The target is an (S)-ureidoglycine aminohydrolase cupin domain-containing protein from Burkholderiales.

Target sequence: MSIQIVHSSSTTNDLTNKGMVPVPLSEPACQIAALEVKVRERLDCKTGIWECSPGRFERQSASGEVMHILCGSGEFAARDGTVYAFKSGDTLFFPPDTYGTWTIQETLRKVYVLI

Starting nanobody, numbered sequentially along the chain: QVQLQESGGGLVQAGDSLRLSCTTSGSNFSSYIMGWFRQAPGEEREFGASILTDGYTFYADSVKGRFTISRDNAKNTVYLQMNSLKAEDTAVYYCAAFDEDDDRYYGYEFYWGQGTQVTVSS

The two are predicted to dock like this:
Amino acid sequence: MSIQIVHSSSTTNDLTNKGMVPVPLSEPACQIAALEVKVRERLDCKTGIWECSPGRFERQSASGEVMHILCGSGEFAARDGTVYAFKSGDTLFFPPDTYGTWTIQETLRKVYVLI
Amino acid sequence: QVQLQESGGGLVQAGDSLRLSCTTSGSNFSSYIMGWFRQAPGEEREFGASILTDGYTFYADSVKGRFTISRDNAKNTVYLQMNSLKAEDTAVYYCAAFDEDDDRYYGYEFYWGQGTQVTVSS
Repeated sequence: MSIQIVHSSSTTNDLTNKGMVPVPLSEPACQIAALEVKVRERLDCKTGIWECSPGRFERQSASGEVMHILCGSGEFAARDGTVYAFKSGDTLFFPPDTYGTWTIQETLRKVYVLI
Repeated sequence: QVQLQESGGGLVQAGDSLRLSCTTSGSNFSSYIMGWFRQAPGEEREFGASILTDGYTFYADSVKGRFTISRDNAKNTVYLQMNSLKAEDTAVYYCAAFDEDDDRYYGYEFYWGQGTQVTVSS
């Protein structure tokens, strides 16, 4: 039996530095850390913990995504001009092919599941 | 896996233009976000420009209006047209690729080329 637990997800130091975001729009570039959780027999379903330092970046994602914000705050600006603010405790549900600009105001950590 | 090969660098005068090319091999080029980064001696690699899979482009403030990124998916090639070059544009220019159809955004590494030197004399 292999239920996997990330204890104290909001504060754990087990995240691995992953470097800068792919399309940084501010200086210094946002830096990512992550802890990927591979679920046995569902390796096609990417899940984990993600953290990003303050700044702006553009994201293009083919996958839909569920995100629960553990700490920090930010905004997502969709290409149609709509701005979605979020902070600790919020859960975001992104459809596939969501494009737009992320602004991280305070270092943000989230649980994510790509769907 | 993708392999990247830059070309087009060289020595030019301030005010001149240069066009860099980066040819890819291996994976499906049309599914990559492509970018150009640059690194001056003793400095960290910095963002220059990116082009998304749907053609949207993004630029660092220091190059906006002077540099144009473009892609030719039939040739598996991304270009950087650099106009009105300045001495501060002197750097090694690196092509980069990131496949957003892959889950690498969360655990990703950039695929990097070997770099091409651009030197702008005043």

All structures and binding effects here come from computational prediction, and none has been measured.

The first mutant has histidine in place of Tyr105, aspartate in place of Gly107, isoleucine in place of Tyr108 and valine in place of Phe110, all in CDR3. The three original rings lie against target Pro22, with Tyr105 also reaching Trp50, Phe57 and Arg59, and Tyr108 reaching Ile32. Gly107 grazes target Lys18. Predicted binding is weaker, so the starting design remains the reference for comparison. His105 hydrogen-bonds to target Arg59 and Ser61, and Asp107 pairs with Lys18 but sits near the like-charged Glu36. Of the new residues only Ile108 meets target Pro22, and the lost aromatic packing may outweigh the polar gains.

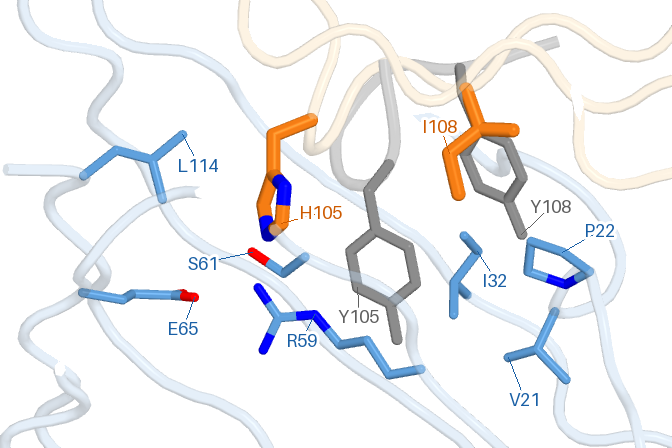
Histidine in place of Tyr105 and isoleucine in place of Tyr108 near target Pro22, Ile32 and Arg59, with old side chains gray, new ones orange and target residues blue. In every panel, a dashed line is a polar contact in that particular model; the discussion ignores those that don't recur across predictions.

Next come serine in place of Thr53, a CDR2 residue that hydrogen-bonds to target Gln60, and lysine in place of Tyr105, whose ring rests on target Pro22, Trp50, Phe57 and Arg59. This mutant is predicted to bind more tightly and becomes the reference. Ser53 keeps the bonds to target Gln60 and adds one to Tyr99, while Lys105 only skims target Lys46. Binder Tyr108 now lies against target Trp50, so removing one ring may have made room for another.

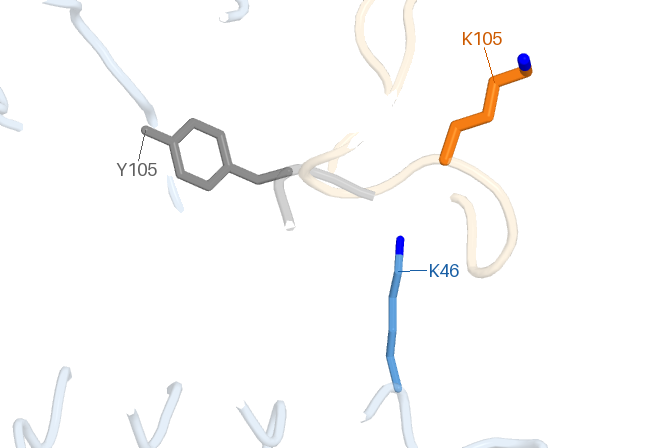
Lysine in place of Tyr105 near target Lys46, with the old binder overlaid on the new pose.

Alanine goes in place of Gly107, which has no lasting contact, and phenylalanine in place of Tyr108, which sits against target Lys18, Ala34, Trp50 and Tyr112 and hydrogen-bonds to the last. Predicted affinity is higher, and both replacements carry forward. Phe108 gives up the hydrogen bond but keeps the packing and adds target Ile32, while Ala107 brushes Lys18 and Glu36. This largely nonpolar patch may suit a plain ring, though alanine could also help by stiffening the loop.

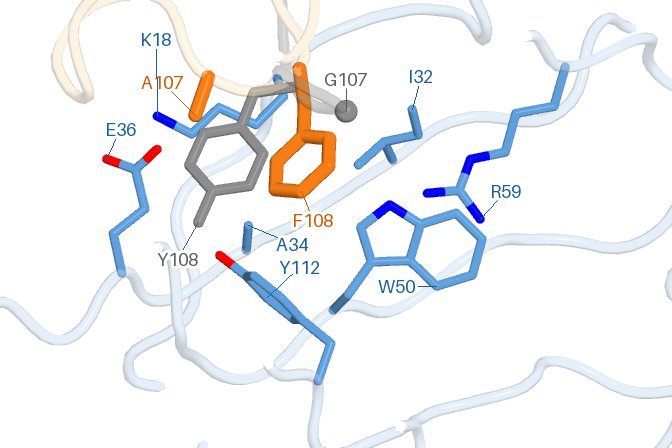
Phenylalanine in place of Tyr108 and alanine in place of Gly107, near target Lys18, Ile32, Ala34, Trp50 and Tyr112.

The next mutant has asparagine in place of Leu52, proline in place of Glu100, glutamine in place of Arg104 and glycine in place of Ala107. In the reference, Leu52 leans on target Tyr99, Glu100 forms a salt bridge with Arg59, Arg104 touches Lys38 and Lys46 and bonds to nearby backbone, and Ala107 makes only glancing contacts. Predicted binding is much weaker. No reliable complex emerges, so the cause is unclear, though proline and glycine could both disturb CDR3.

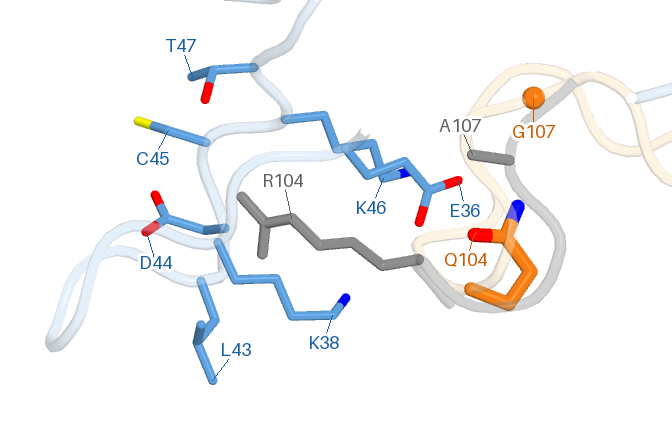
Glutamine in place of Arg104 and glycine in place of Ala107, with target Glu36, Lys38 and Leu43 through Thr47.

Threonine returns in place of Ser53, alongside arginine in place of Asp99, histidine in place of Glu100 and methionine in place of Phe110. Ser53 bonds to target Gln60 and Tyr99, Asp99 has no regular partner, Glu100 pairs with target Arg59, and Phe110 covers target Met20, Val21 and Pro22. Predicted binding is stronger, making this the new reference. His100 trades the salt bridge for a hydrogen bond to target Glu65 and packing against Ser61 and Leu114, a mixed surface that plausibly suits a polar ring. Thr53 adds packing on target Gln60, Met110 retains Met20 and Pro22, and Arg99 finds no stable partner. Binder Ser50 also gains a bond to the backbone of target Pro22. The credit cannot be divided among the replacements.

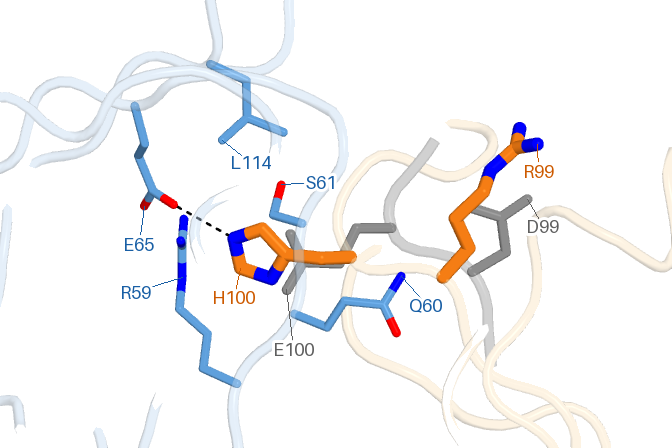
Histidine in place of Glu100 and arginine in place of Asp99, with target Arg59, Ser61, Glu65 and Leu114.

Glutamate is tried in place of Ala107, at the edge of target Lys18 and Glu36, with methionine in place of Phe108, which contacts Lys18, Ala34, Trp50 and Tyr112. Predicted affinity is far lower. Met108 keeps only target Trp50 and Tyr112, Glu107 forms no salt bridge, and the Ser50 backbone contact disappears. A flexible chain probably covers this patch less well than a ring, and acid near target Glu36 may add to the cost.

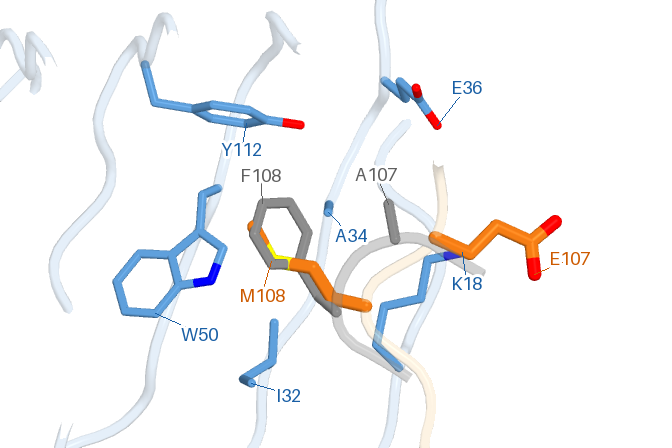
Methionine in place of Phe108 and glutamate in place of Ala107, near target Lys18, Glu36, Trp50 and Tyr112.

In CDR2, leucine goes in place of Ser50 and serine in place of Leu52. Ser50 bonds to the backbone of target Pro22 and touches Val23, while Leu52 rests on target Tyr99. The mutant is predicted to bind much more weakly. Its placement is too uncertain to read, but leucine cannot make the serine's side-chain hydrogen bond, and serine offers Tyr99 little nonpolar surface.

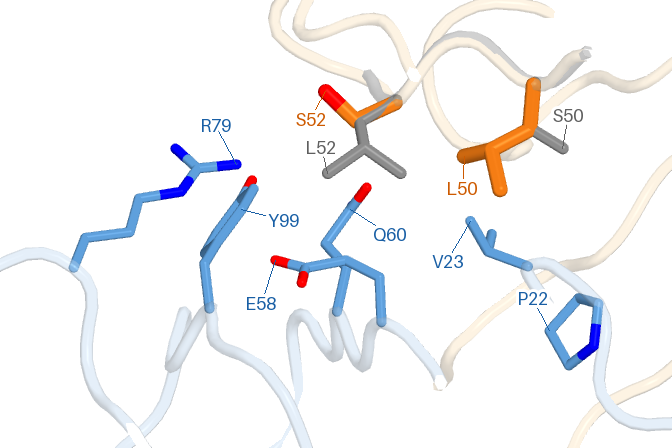
Leucine in place of Ser50 and serine in place of Leu52, overlaid on the reference pose beside target Pro22, Val23 and Tyr99.

Another mutant combines serine in place of Thr53, isoleucine in place of Phe58, asparagine in place of Phe108 and glutamine in place of Glu109. Thr53 holds target Gln60 and Tyr99, Phe58 covers Val23, Leu25 and Glu58, Phe108 occupies the Trp50 patch, and Glu109 pairs with Lys18. Predicted binding is far weaker. The nanobody shifts, with Ile58 keeping its partners, Asn108 touching only target Lys18, and Ser53 and Gln109 disengaging. Since serine at 53 served in earlier references, the lost ring at 108 and the lost salt bridge are likelier causes.

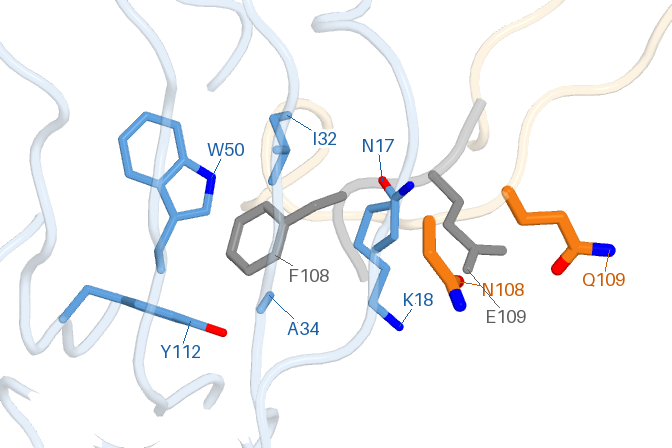
Asparagine in place of Phe108 and glutamine in place of Glu109, with target Lys18, Ala34, Trp50 and Tyr112.

Two original residues are restored: tyrosine in place of Phe108, on the target's Trp50 patch, and phenylalanine in place of Met110, on target Met20 and Pro22. The result is a much lower predicted affinity. Phe110 keeps those partners, but the pose moves, Tyr108 ends up on target Pro22, and several CDR2 contacts go. Both rings were accommodated in an earlier reference, so their effect seems to depend on the rest of the loop.

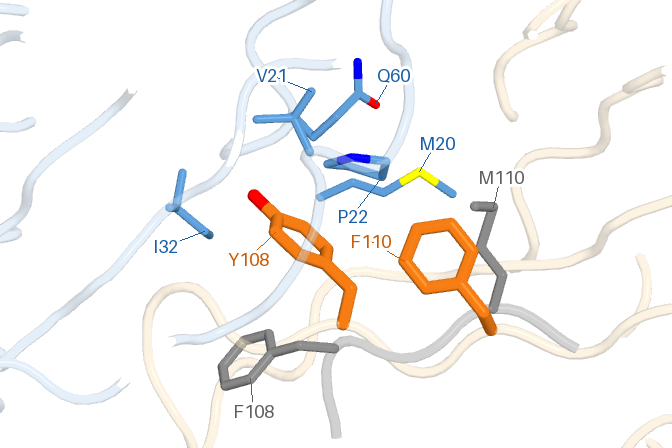
Tyrosine in place of Phe108 and phenylalanine in place of Met110 near target Met20, Pro22 and Ile32, with the old binder overlaid on the new pose.

Asparagine in place of Thr53 is paired with isoleucine in place of Asp54. Thr53 bonds to target Gln60 and Tyr99, and Asp54 touches Tyr99 while forming a salt bridge with Arg79. This pair is predicted to bind far more weakly. Asn53 has no persistent contact, Ile54 keeps only target Tyr99, and His100 loses its bond to target Glu65. Losing neighboring polar anchors probably loosens the wider interface.

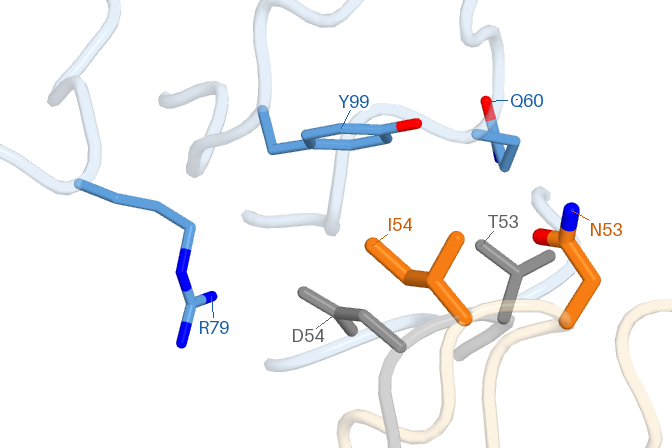
Isoleucine in place of Asp54 and asparagine in place of Thr53, with target Gln60, Arg79 and Tyr99.

The next replacements are tryptophan in place of Phe98, which rests on target Pro22, and tryptophan in place of Phe108, which rests on the Trp50 patch. Predicted binding is much weaker. There is no dependable pose to inspect, and either larger ring may be too bulky for its site.

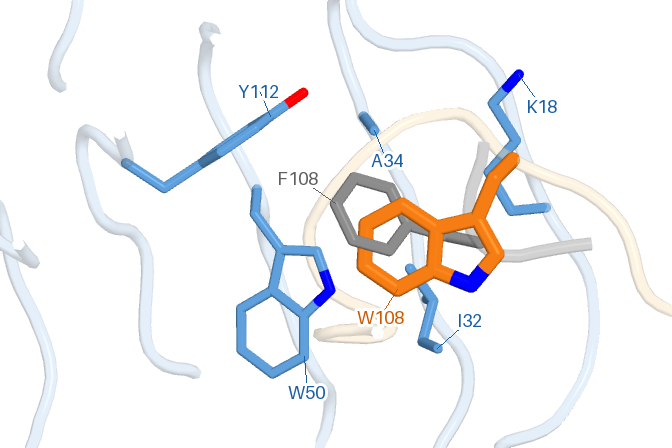
Tryptophan in place of Phe108, overlaid on the reference pose near target Ala34, Trp50 and Tyr112.

This mutant carries serine in place of Ile33 in CDR1, asparagine in place of Leu52, tyrosine in place of Phe58 and aspartate in place of His100. On the target, Ile33 touches Gln60, Leu52 touches Tyr99, Phe58 covers Val23, Leu25 and Glu58, and His100 meets Ser61, Glu65 and Leu114. Predicted affinity is considerably lower. In a shifted pose, Ser33 hydrogen-bonds to target Gln60, Tyr58 to Glu58 and Arg79, and Asp100 through its backbone to Ser61 and Ala62, while Asn52 scarcely engages. The new bonds apparently do not repay the lost packing and the bonds lost by binder Ser50 and Thr53.

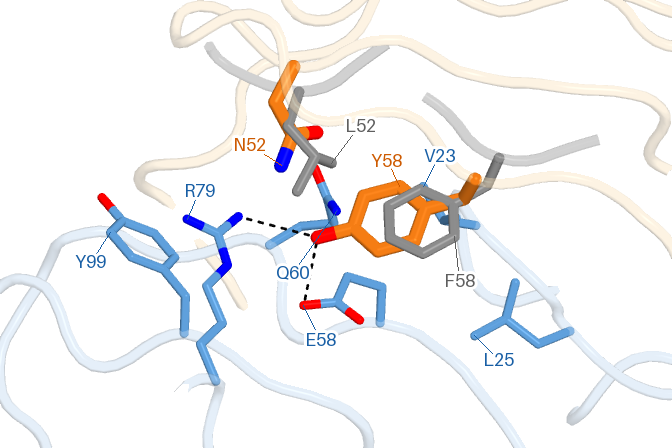
Tyrosine in place of Phe58 and asparagine in place of Leu52, with target Val23, Glu58, Arg79 and Tyr99.

Phenylalanine in place of Leu52, glutamate in place of Asp54, glutamine in place of Tyr56 and isoleucine in place of Phe98 are tested together. Leu52 and Asp54 contact target Tyr99, Asp54 and Tyr56 engage Arg79, and Phe98 lies on Pro22. The mutant is expected to bind far more weakly. The complex is too uncertain to explain why, though preserving charge at 54 and nonpolar character at 52 and 98 appears insufficient here.

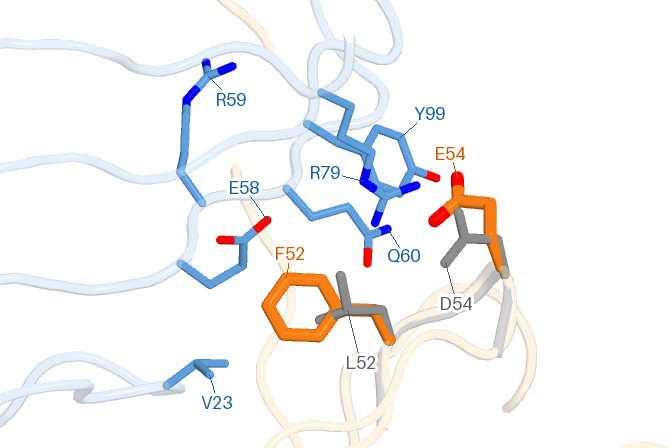
Phenylalanine in place of Leu52 and glutamate in place of Asp54, overlaid on the reference pose near target Gln60, Arg79 and Tyr99.

Tryptophan goes in place of Phe98, on target Pro22, and in place of Arg104, which now only grazes target Lys46. Predicted binding is weaker by a wide margin. No credible pose results, as with the earlier mutant containing Trp98, which casts suspicion on that replacement without isolating it.

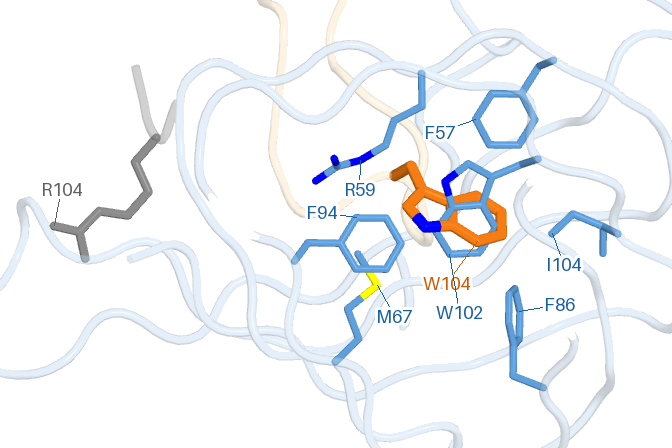
Tryptophan in place of Arg104, overlaid on the reference pose with target Phe57, Arg59, Met67 and Trp102.

Serine in place of Asp102 and isoleucine in place of Arg104 alter two residues that just brush target Lys46. Predicted affinity is much lower. Ser102 makes no consistent contact and Ile104 only light ones, while Ser50 loses its bond to target Pro22, Phe108 loses Lys18 and Met110 loses Met20. The old direct contacts do not explain so large an effect, and these charged residues may instead help shape CDR3.

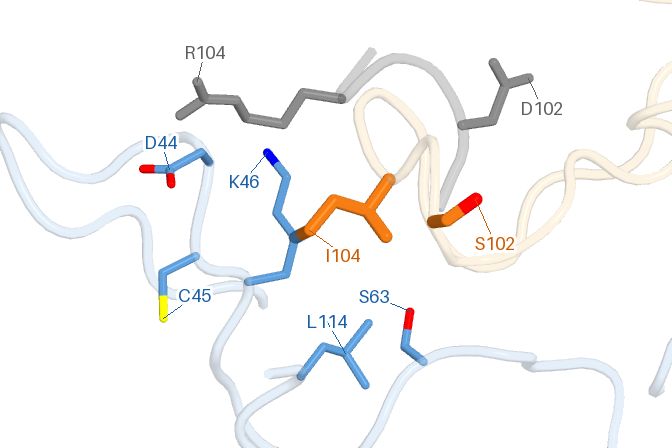
Isoleucine in place of Arg104 and serine in place of Asp102 near target Asp44, Cys45 and Lys46, with the old binder overlaid on the new pose.

Tyrosine is put in place of Phe98, on target Pro22, and methionine in place of Phe108, on the Trp50 patch. The nanobody is predicted to bind much more weakly. Tyr98 stays on target Pro22, but the pose changes and Met108 comes away, with Lys105 now touching target Trp50 and pairing with Glu65. As in the earlier Met108 mutant, methionine seems a poor substitute for the ring.

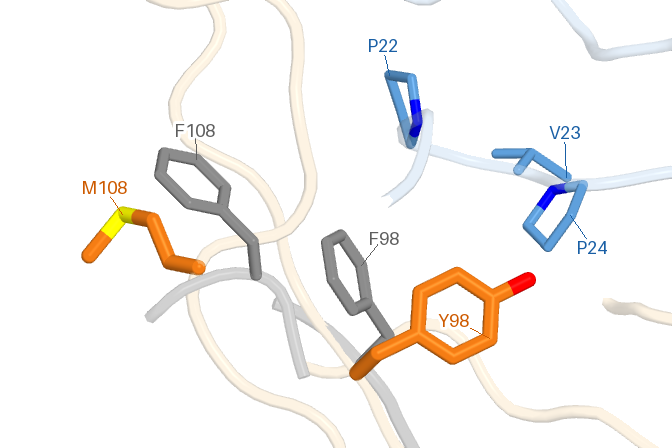
Methionine in place of Phe108 and tyrosine in place of Phe98 near target Pro22, Val23 and Pro24, with the old binder overlaid on the new pose.

Threonine goes in place of Ser50, which contacts target Pro22 and Val23, and arginine in place of Leu52, which contacts Tyr99. Predicted binding is far weaker. With no trustworthy pose, the reason is conjecture: the extra methyl may crowd position 50, or the arginine may be repelled by target Arg79.

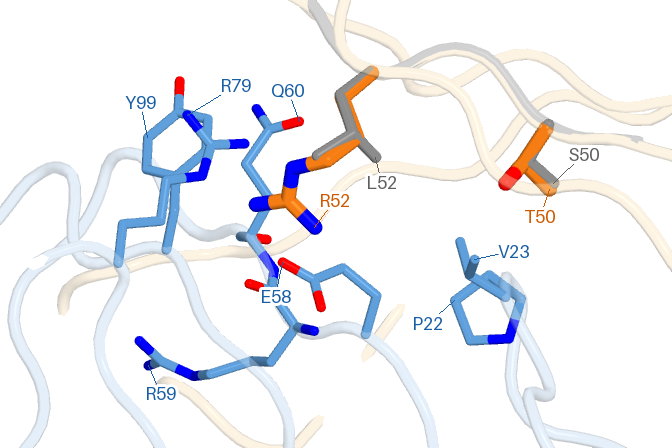
Arginine in place of Leu52 and threonine in place of Ser50, overlaid on the reference pose near target Pro22, Val23, Arg79 and Tyr99.

A further mutant has tyrosine in place of Ile33, isoleucine in place of Leu52, leucine in place of Phe98 and serine in place of Asp102. The old residues touch target Gln60, Tyr99, Pro22 and, lightly, Lys46, respectively. Predicted affinity is sharply lower. The binding position is unresolved, so no contact explains the loss, though altered shape at the nonpolar positions could spoil a close fit.

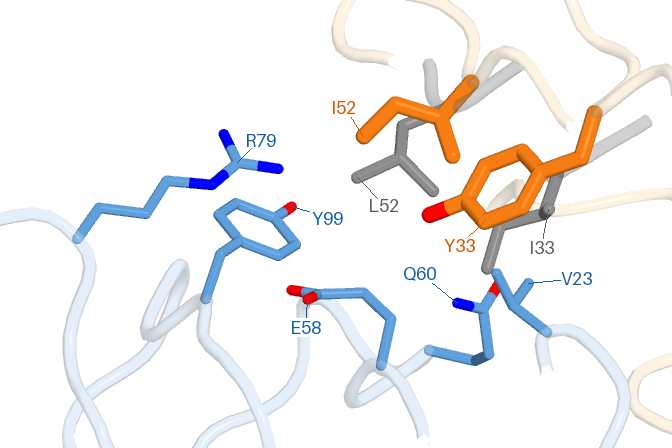
Tyrosine in place of Ile33 and isoleucine in place of Leu52, with target Val23, Gln60 and Tyr99.

Asparagine in place of Tyr56 accompanies histidine in place of Asp101. Tyr56 lies against target Arg79, and Asp101 hydrogen-bonds to both the backbone and side chain of target Ser63. Predicted binding is much weaker. The prediction settles on no convincing complex, perhaps because both the ring against arginine and the compact hydrogen-bond acceptor are gone.

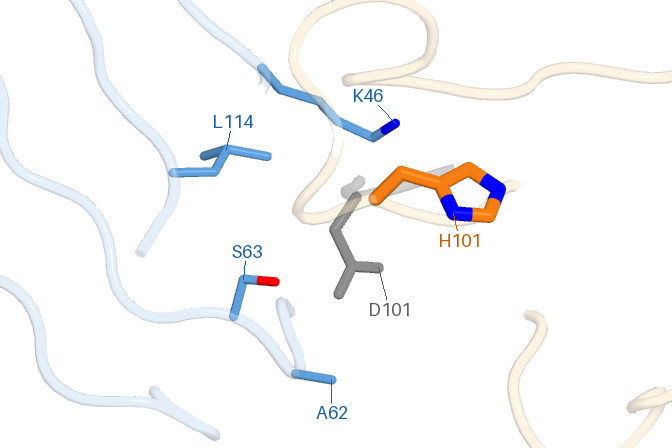
Histidine in place of Asp101, overlaid on the reference pose near target Ala62, Ser63 and Leu114.

The best design is the reference established by the fifth mutant. It differs from the start by Arg99, His100, Lys105, Ala107, Phe108 and Met110, all in CDR3, and is predicted to bind far more tightly, with a confidently modelled interface.

Final sequence: QVQLQESGGGLVQAGDSLRLSCTTSGSNFSSYIMGWFRQAPGEEREFGASILTDGYTFYADSVKGRFTISRDNAKNTVYLQMNSLKAEDTAVYYCAAFRHDDDRKYAFEMYWGQGTQVTVSS

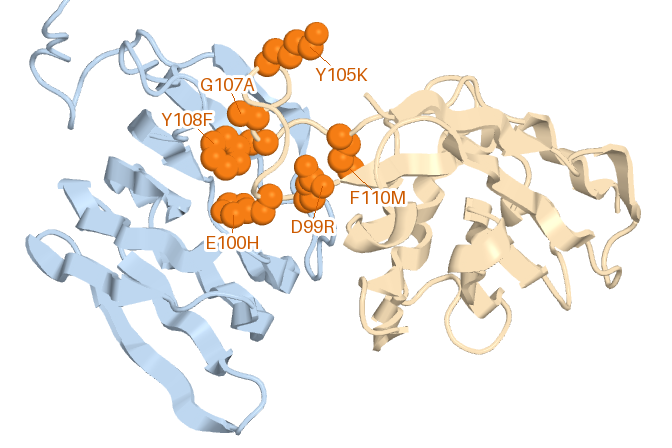
The final complex, with the target pale blue, the nanobody pale orange and side chains that differ from the start as orange spheres.

Because every mutant combines replacements, preferences at single positions remain inferences. The predictions favor nonpolar cover for the target's stretch from Met20 to Leu25, supplied by framework Phe37 and Phe47 together with Phe58, Phe98 and Met110, and a small serine at 50 to bond with the Pro22 backbone. They favor phenylalanine at 108 against target Ala34, Trp50 and Tyr112, with alanine at 107 and an acid at 109 beside target Lys18.

Around target Gln60, Arg79 and Tyr99, the preferred binder residues are nonpolar Ile33 and Leu52, a small hydroxyl side chain at 53, aspartate at 54 and a tyrosine ring at 56. His100 suits the target's Ser61, Glu65 and Leu114, and Asp101 supplies hydrogen bonds to Ser63. The predictions disfavor combinations that enlarge position 50, replace Leu52 or Phe98, remove the ring at 108, or strip the charges from Asp102 and Arg104, and they give no support for trading established packing for extra hydrogen bonds.